# Mutating an antibody against an S1 RNA-binding domain

The target, from a Bacillota S1 RNA-binding domain-containing protein: MSIEVGNKLKGKVTGIKKFGAFVELPEGKSGLVHISEVADNYVEKVEDHLSVGDEVEVKVLSIADDGKISLSIKKAKDRPR

The starting antibody Fv: VH: QVQLVQSGAEVKKPGSSVKVSCKASGGSIKTFAISWVRQAPGQGLEWMGWIIRVYGLENYAQKFQGRVIITADESSNTAYMELNSLKSEDTAVYYCAKYGGESATTFYEELTGGLGIWGQGTMVTVSS VL: DIVLTQTPLSLPVSLGDQASISCRSSQSLLSKDGNNYLHWYLQKPGQSPKLLIYKASNRASGVPDRFSGSGSGTDFTLKISRVEAEDLGVYFCSQDDGDDEGTFGAGTKLELK

Modelled complex:
Amino acid sequence: MSIEVGNKLKGKVTGIKKFGAFVELPEGKSGLVHISEVADNYVEKVEDHLSVGDEVEVKVLSIADDGKISLSIKKAKDRPR
Amino acid sequence: QVQLVQSGAEVKKPGSSVKVSCKASGGSIKTFAISWVRQAPGQGLEWMGWIIRVYGLENYAQKFQGRVIITADESSNTAYMELNSLKSEDTAVYYCAKYGGESATTFYEELTGGLGIWGQGTMVTVSS
Amino acid sequence: DIVLTQTPLSLPVSLGDQASISCRSSQSLLSKDGNNYLHWYLQKPGQSPKLLIYKASNRASGVPDRFSGSGSGTDFTLKISRVEAEDLGVYFCSQDDGDDEGTFGAGTKLELK
Repeated sequence: MSIEVGNKLKGKVTGIKKFGAFVELPEGKSGLVHISEVADNYVEKVEDHLSVGDEVEVKVLSIADDGKISLSIKKAKDRPR
Repeated sequence: QVQLVQSGAEVKKPGSSVKVSCKASGGSIKTFAISWVRQAPGQGLEWMGWIIRVYGLENYAQKFQGRVIITADESSNTAYMELNSLKSEDTAVYYCAKYGGESATTFYEELTGGLGIWGQGTMVTVSS
Repeated sequence: DIVLTQTPLSLPVSLGDQASISCRSSQSLLSKDGNNYLHWYLQKPGQSPKLLIYKASNRASGVPDRFSGSGSGTDFTLKISRVEAEDLGVYFCSQDDGDDEGTFGAGTKLELK
């Protein structure tokens, strides 16, 4: 399974910070879900929505030149309304 | 191979501002997590704030909120710390430092691994 | 603010001695992710600080085996099993989780008797 921009992956929350959540991905990789990417509605505190150990589906938004990964939980929920 | 090289010493008058530069090599400043830490002569270390440019994130110590601006310029591969309304108490060596070291494999390991790579420091002297 | 209290503030030694430095935190540094965000640095005269130990017990790259860190929660210890001349300087503990405001201890000066 490859980590590529636009792919949806299952990951596990490994750390909660005020600015977002770190998510462990396959092959020992880690990415960041920014607080603005946690849910469709306004999120005041990441810890109200996510906990360390949660399994989440994430969409890869970008991969920087040094391999830093940006993720979205809200955009992984690409569903009909 | 990641190195941080800072601008030279500065002498400033009270009430003025200083902008210290921190040029990265061996990596891209855009993707580093960079803290600024200062040390008054004969004193301990004092954390000032951090920046992670790639995620648009920054945070400042409460003591410096409103007086310090930390930025990063991708085109010059340089981070900056600007401290305004200088007082004699601001006389210190100012360090930039990168979270993690050369061996971190993920950003999580980098950010949680302490300040692994330091600039050489910039002496700022504030005197009338 | 999280206050870190280092003891002793000055530690005179002979070369070859074992040295032990304590760092106590006003609040637990054990995160919900299971890590203790307490780090140790050495600053030699005229030099920048150098990371020795991160997350309480992990040696940074290139740090000799004679350095070890231990502790959890509020009480942490740095040990040097056999002090060498290159180990002299000021040791700082620091709490820093890469998110909130970091703080440093006041330092412990390791110096020759």

The site is mostly strands, with hydrophobic F22 and L32 joined by the loop residue F19 and by charged K17, K18, D66 and K68. Target residues carry no prefix, H: and L: mark the antibody's heavy and light chains, and numbering is sequential along each chain.

All structures and binding outcomes here are computed, not measured. Each design is compared with its parent, the best design so far.

## H:T31R + H:T106S

H:T31, in CDR-H1, hydrogen-bonds to D66 and K68, while H:T106, in CDR-H3, rests against S30.

Q: What would you expect from these mutations?

A: Weaker binding, probably. Arginine forms a salt bridge with D65, but serine only grazes S30, and H:Y55 loses its contacts with I69 and S70. Those losses may outweigh the new bridge.

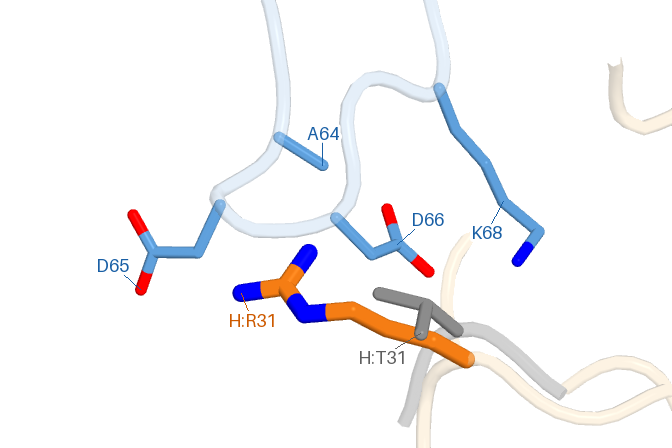
H:T31R near A64, D65, D66 and K68, with the old side chain gray, the new one orange and target residues blue. Here and below, any dashes link polar atoms that lie close in one sampled model; the text follows the consensus of the predictions, so the two can differ.

## H:Y108T + L:D99E

H:Y108 lies against G15 and F22. L:D99, in CDR-L3, contacts K17, K18 and F19.

Q: Is this pair expected to increase affinity?

A: No, a decrease is expected. Glutamate keeps the aspartate's contacts, but threonine merely brushes T14 and F22, making the missing ring the likelier cause.

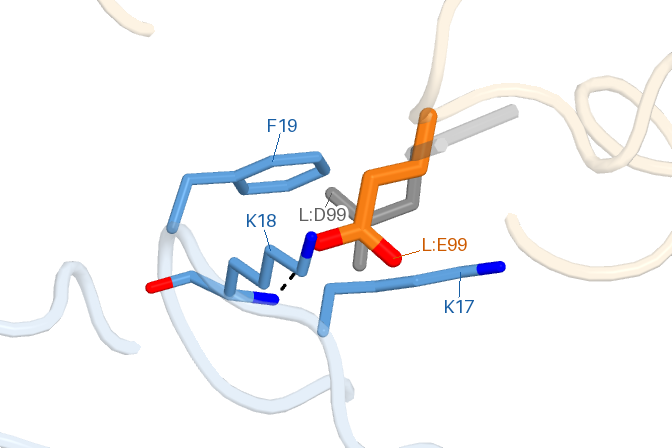
L:D99E beside K17, K18 and F19.

## H:T31E + L:D97W

H:T31 sits against D66 and K68, and the backbone of L:D97 hydrogen-bonds to K17.

Q: Does this design outperform the parent?

A: No, it is predicted to underperform badly. Glutamate puts a negative charge beside D66, probably repelling it. Tryptophan touches K17 without the hydrogen bond, and bonds to the I69 and K18 backbones also disappear.

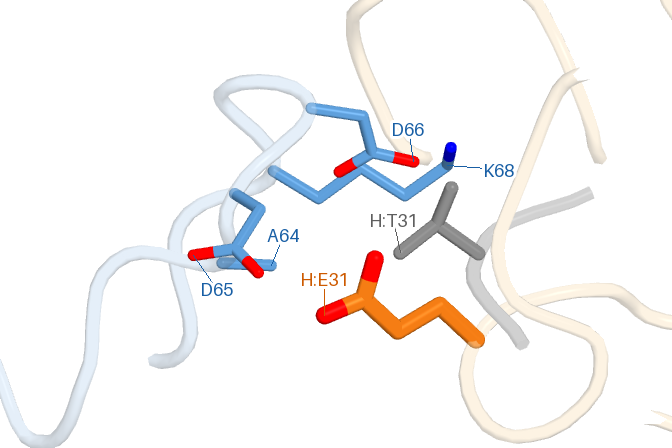
H:T31E with A64, D65, D66 and K68.

## H:Y108H

The tyrosine covers G15 and F22.

Q: Compared with the parent, has binding improved?

A: No, predicted binding is on a par. Histidine gives up G15 but holds F22, suggesting that a smaller ring suffices.

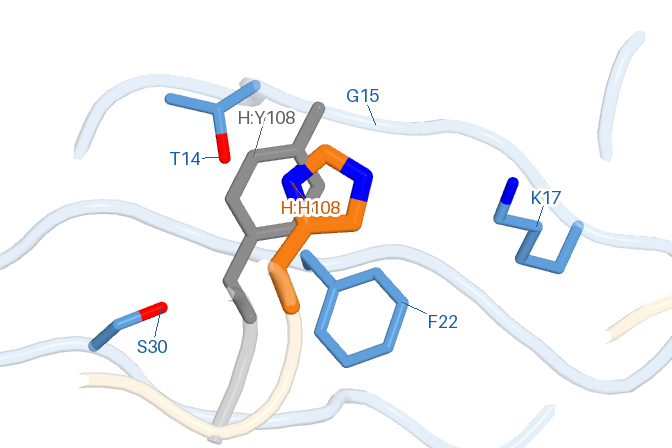
H:Y108H near G15 and F22.

## L:Y37W

This CDR-L1 tyrosine only skims K17.

Q: Would you expect tryptophan to destabilise the complex?

A: No, stability likely stays the same. The larger ring makes equally little contact.

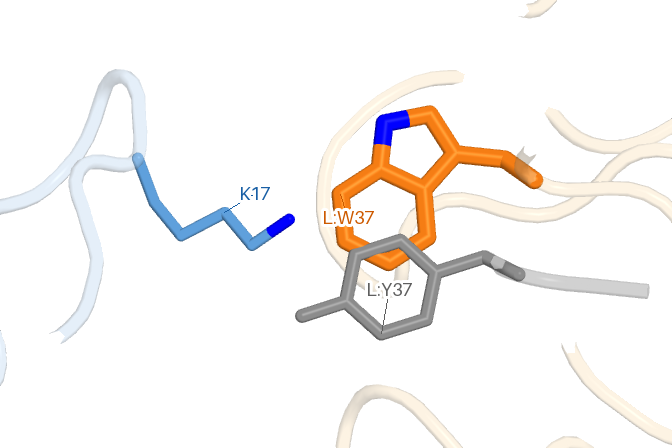
L:Y37W beside K17.

## H:V54M + H:Y108F

H:V54, in CDR-H2, scarcely reaches A64, while H:Y108 contacts G15 and F22.

Q: Is this a gain, a loss or neutral for binding?

A: A predicted gain, and this design becomes the parent. Methionine settles against A64, K68 and I69, and phenylalanine keeps the tyrosine's contacts. Elsewhere H:L57 gains H34, though H:T31 loses its bond to K68 and H:T106 leaves S30. Methionine's longer, flexible side chain plausibly fills unused space, but neither mutation is tested alone.

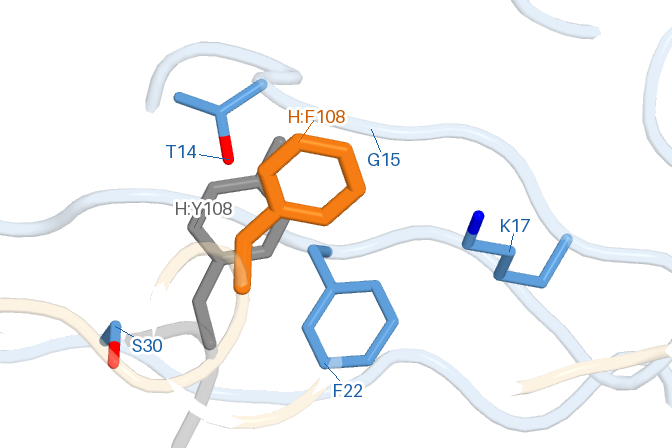
H:Y108F near G15 and F22.

## H:W50L + L:G98Y

H:W50 presses against F19, which L:G98 only grazes.

Q: What should happen when both change?

A: Expect much weaker binding. Tyrosine reaches K17 and F19, and L:K32 gains a salt bridge to E47, but leucine has no lasting target contact, and its CDR-H2 neighbours lose S70 and H34. The broad tryptophan ring may be hard to replace.

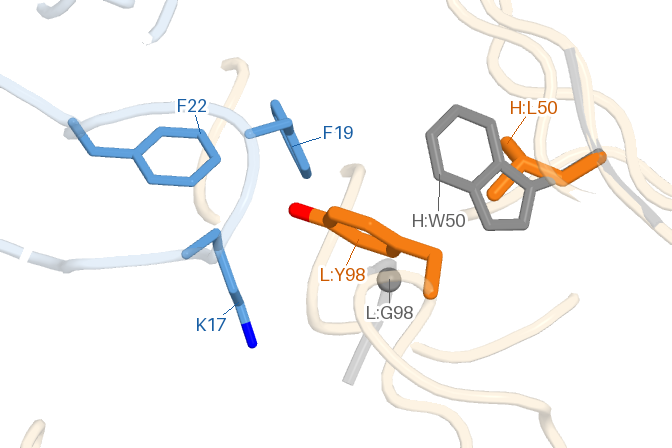
H:W50L + L:G98Y with K17, F19 and F22, the old binder overlaid on the new pose.

## H:F107Y + L:D99I

H:F107 contacts F22 and K68, and its backbone bonds to S30. L:D99 lies along K17, K18 and F19, hydrogen-bonding to the K18 backbone.

Q: Should affinity increase?

A: No, a decrease is expected. Tyrosine keeps F22 and K68 but drops the S30 bond, and isoleucine retains only F19. A nonpolar side chain may suit this lysine-rich edge poorly.

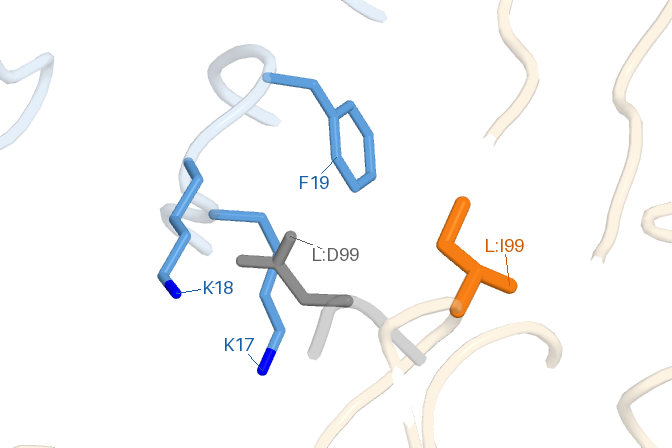
L:D99I beside K17, K18 and F19.

## L:D97Q

The aspartate bonds to K17 through its own backbone.

Q: Does glutamine outperform it?

A: No, it is predicted to underperform. The bond survives, so the contacts don't explain the result. Losing negative charge near the target's lysines is one possibility.

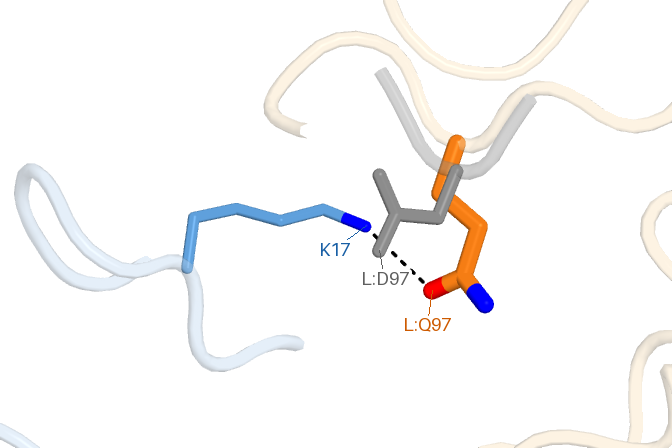
L:D97Q beside K17.

## H:S28T

This CDR-H1 serine makes no consistent contact with the target.

Q: Does threonine improve on the parent?

A: No, modelled binding is about level, presumably because threonine also stays off the interface.

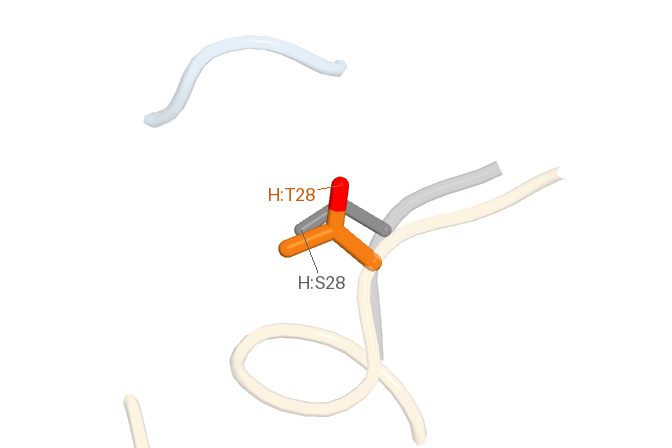
H:S28T, with no target residue close enough to draw.

## H:F108W + L:D99S

H:F108 rests on G15 and F22, and L:D99 on K17, K18 and F19.

Q: Would this pair destabilise the complex?

A: No, stability is likely about the same. Tryptophan adds contact with K17, while serine lets go of K18 and its backbone. The two effects may cancel.

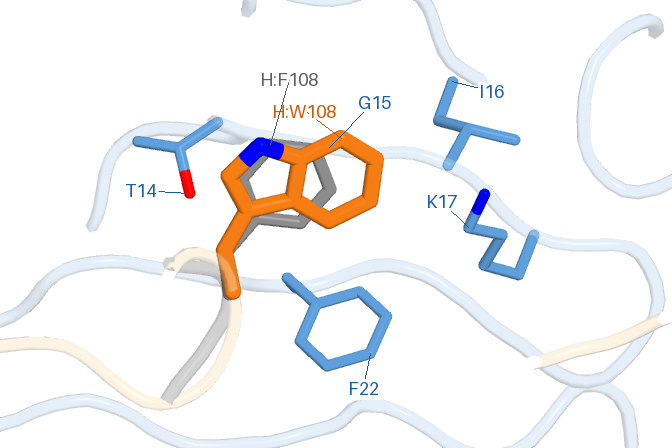
H:F108W near G15, K17 and F22.

## L:G98M

This CDR-L3 glycine makes only glancing contact with F19.

Q: Gain, loss or neutral?

A: A computed gain, and the mutation carries forward. Methionine hardly touches F19 either, but L:K32 forms a salt bridge with E47, while L:D99 and L:D100 shed some packing. The benefit may be indirect, through a shift in the light-chain loops.

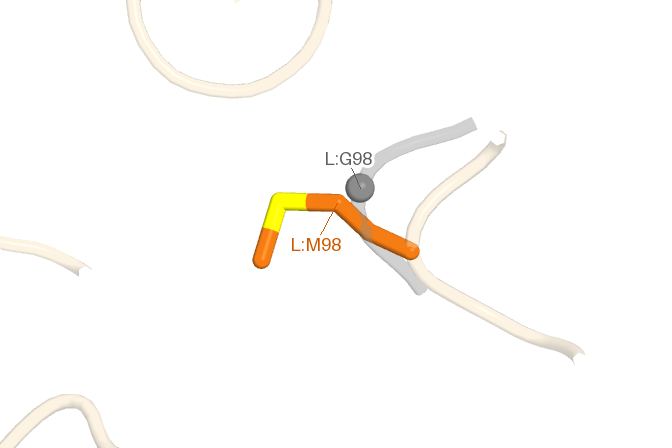
L:G98M, with no target residue near enough to show.

## H:L57K

The leucine nestles against F19 and H34.

Q: What would you expect from lysine here?

A: Weaker binding, likely. Lysine finds no stable partner, and H:M54 and H:Y55 lose contacts at I69 and S70. A charge seems to unsettle this hydrophobic patch.

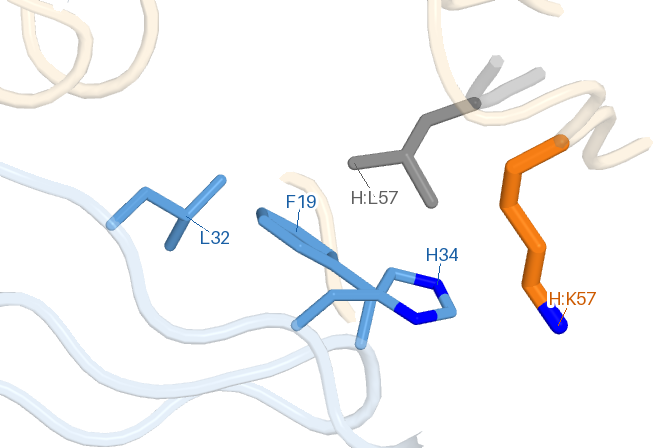
H:L57K with F19, L32 and H34.

## H:T31H + L:D100V

H:T31 hydrogen-bonds to D66 and touches K68. L:D100 forms a salt bridge with K18.

Q: Is affinity expected to rise?

A: No, a large drop is expected. Histidine still bonds to D66 but trades K68 for A64, and valine cannot pair with K18. The E47 salt bridge and some CDR-H2 packing also go. The lost charge pairs probably contribute, though either mutation could be responsible.

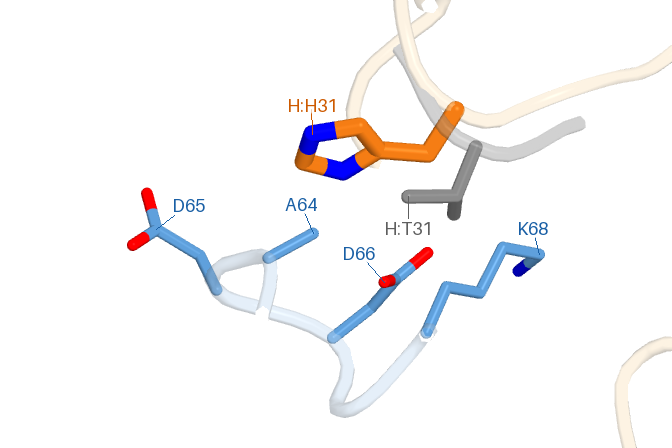
H:T31H with A64, D65, D66 and K68.

## H:F107Y + H:L111I

Both residues lean on F22, and H:F107 also contacts K68 and bonds to S30 through its backbone.

Q: Does this design outperform the parent?

A: Yes, it is predicted to, and it becomes the parent. Both keep F22, and tyrosine holds K68 while packing against S30 in place of the bond. H:M54 gains S70 and H:F108 gains T14, suggesting a snugger fit. H:F107Y also appears in a losing pair, so its value may depend on its surroundings.

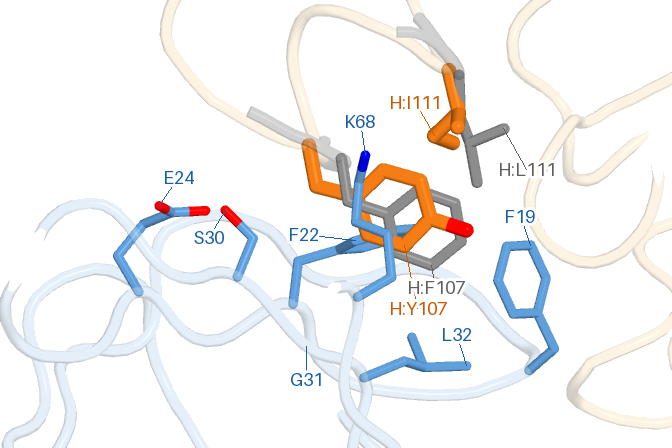
H:F107Y + H:L111I around F22, S30 and K68.

## H:F108T

The phenylalanine now spans T14, G15, K17 and F22.

Q: Has binding improved over the parent?

A: No, predicted binding declines. Threonine hydrogen-bonds to T14 but gives up the other three residues. One polar bond apparently cannot replace the ring's broad packing.

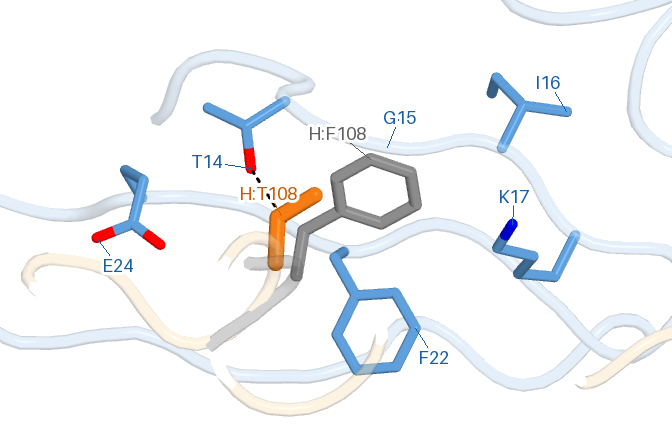
H:F108T near T14, G15, K17 and F22.

## What this target wants

The best design carries H:V54M + H:F107Y + H:Y108F + H:L111I + L:G98M and is predicted to bind far better than the start.

Its sequence: VH: QVQLVQSGAEVKKPGSSVKVSCKASGGSIKTFAISWVRQAPGQGLEWMGWIIRMYGLENYAQKFQGRVIITADESSNTAYMELNSLKSEDTAVYYCAKYGGESATTYFEEITGGLGIWGQGTMVTVSS VL: DIVLTQTPLSLPVSLGDQASISCRSSQSLLSKDGNNYLHWYLQKPGQSPKLLIYKASNRASGVPDRFSGSGSGTDFTLKISRVEAEDLGVYFCSQDDMDDEGTFGAGTKLELK

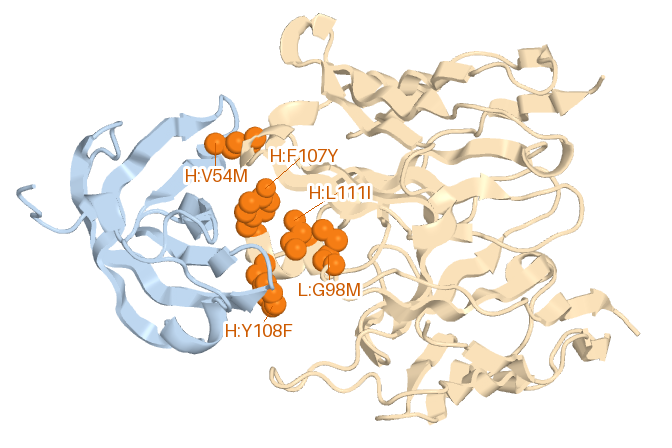
The final complex, with the target pale blue, the binder pale orange and side chains that differ from the start as orange spheres.

The predictions favor hydrophobic cover for the target's two phenylalanines: H:W50 and H:L57 on F19, and H:Y107, H:F108 and H:I111 on F22. At H:108, several rings appear acceptable. H:M54 and H:Y55 extend the packing along I69 and S70.

Around this core, they favor complementary charges, with L:D100 facing K18, H:E110 facing K68 and L:K32 facing E47. They also favor aspartate at L:97 and methionine at L:98.

The single mutations to avoid are H:L57K, H:F108T and L:D97Q. Keeping a small polar threonine at H:31 and tryptophan at H:50 also looks prudent, though that evidence comes only from paired mutations.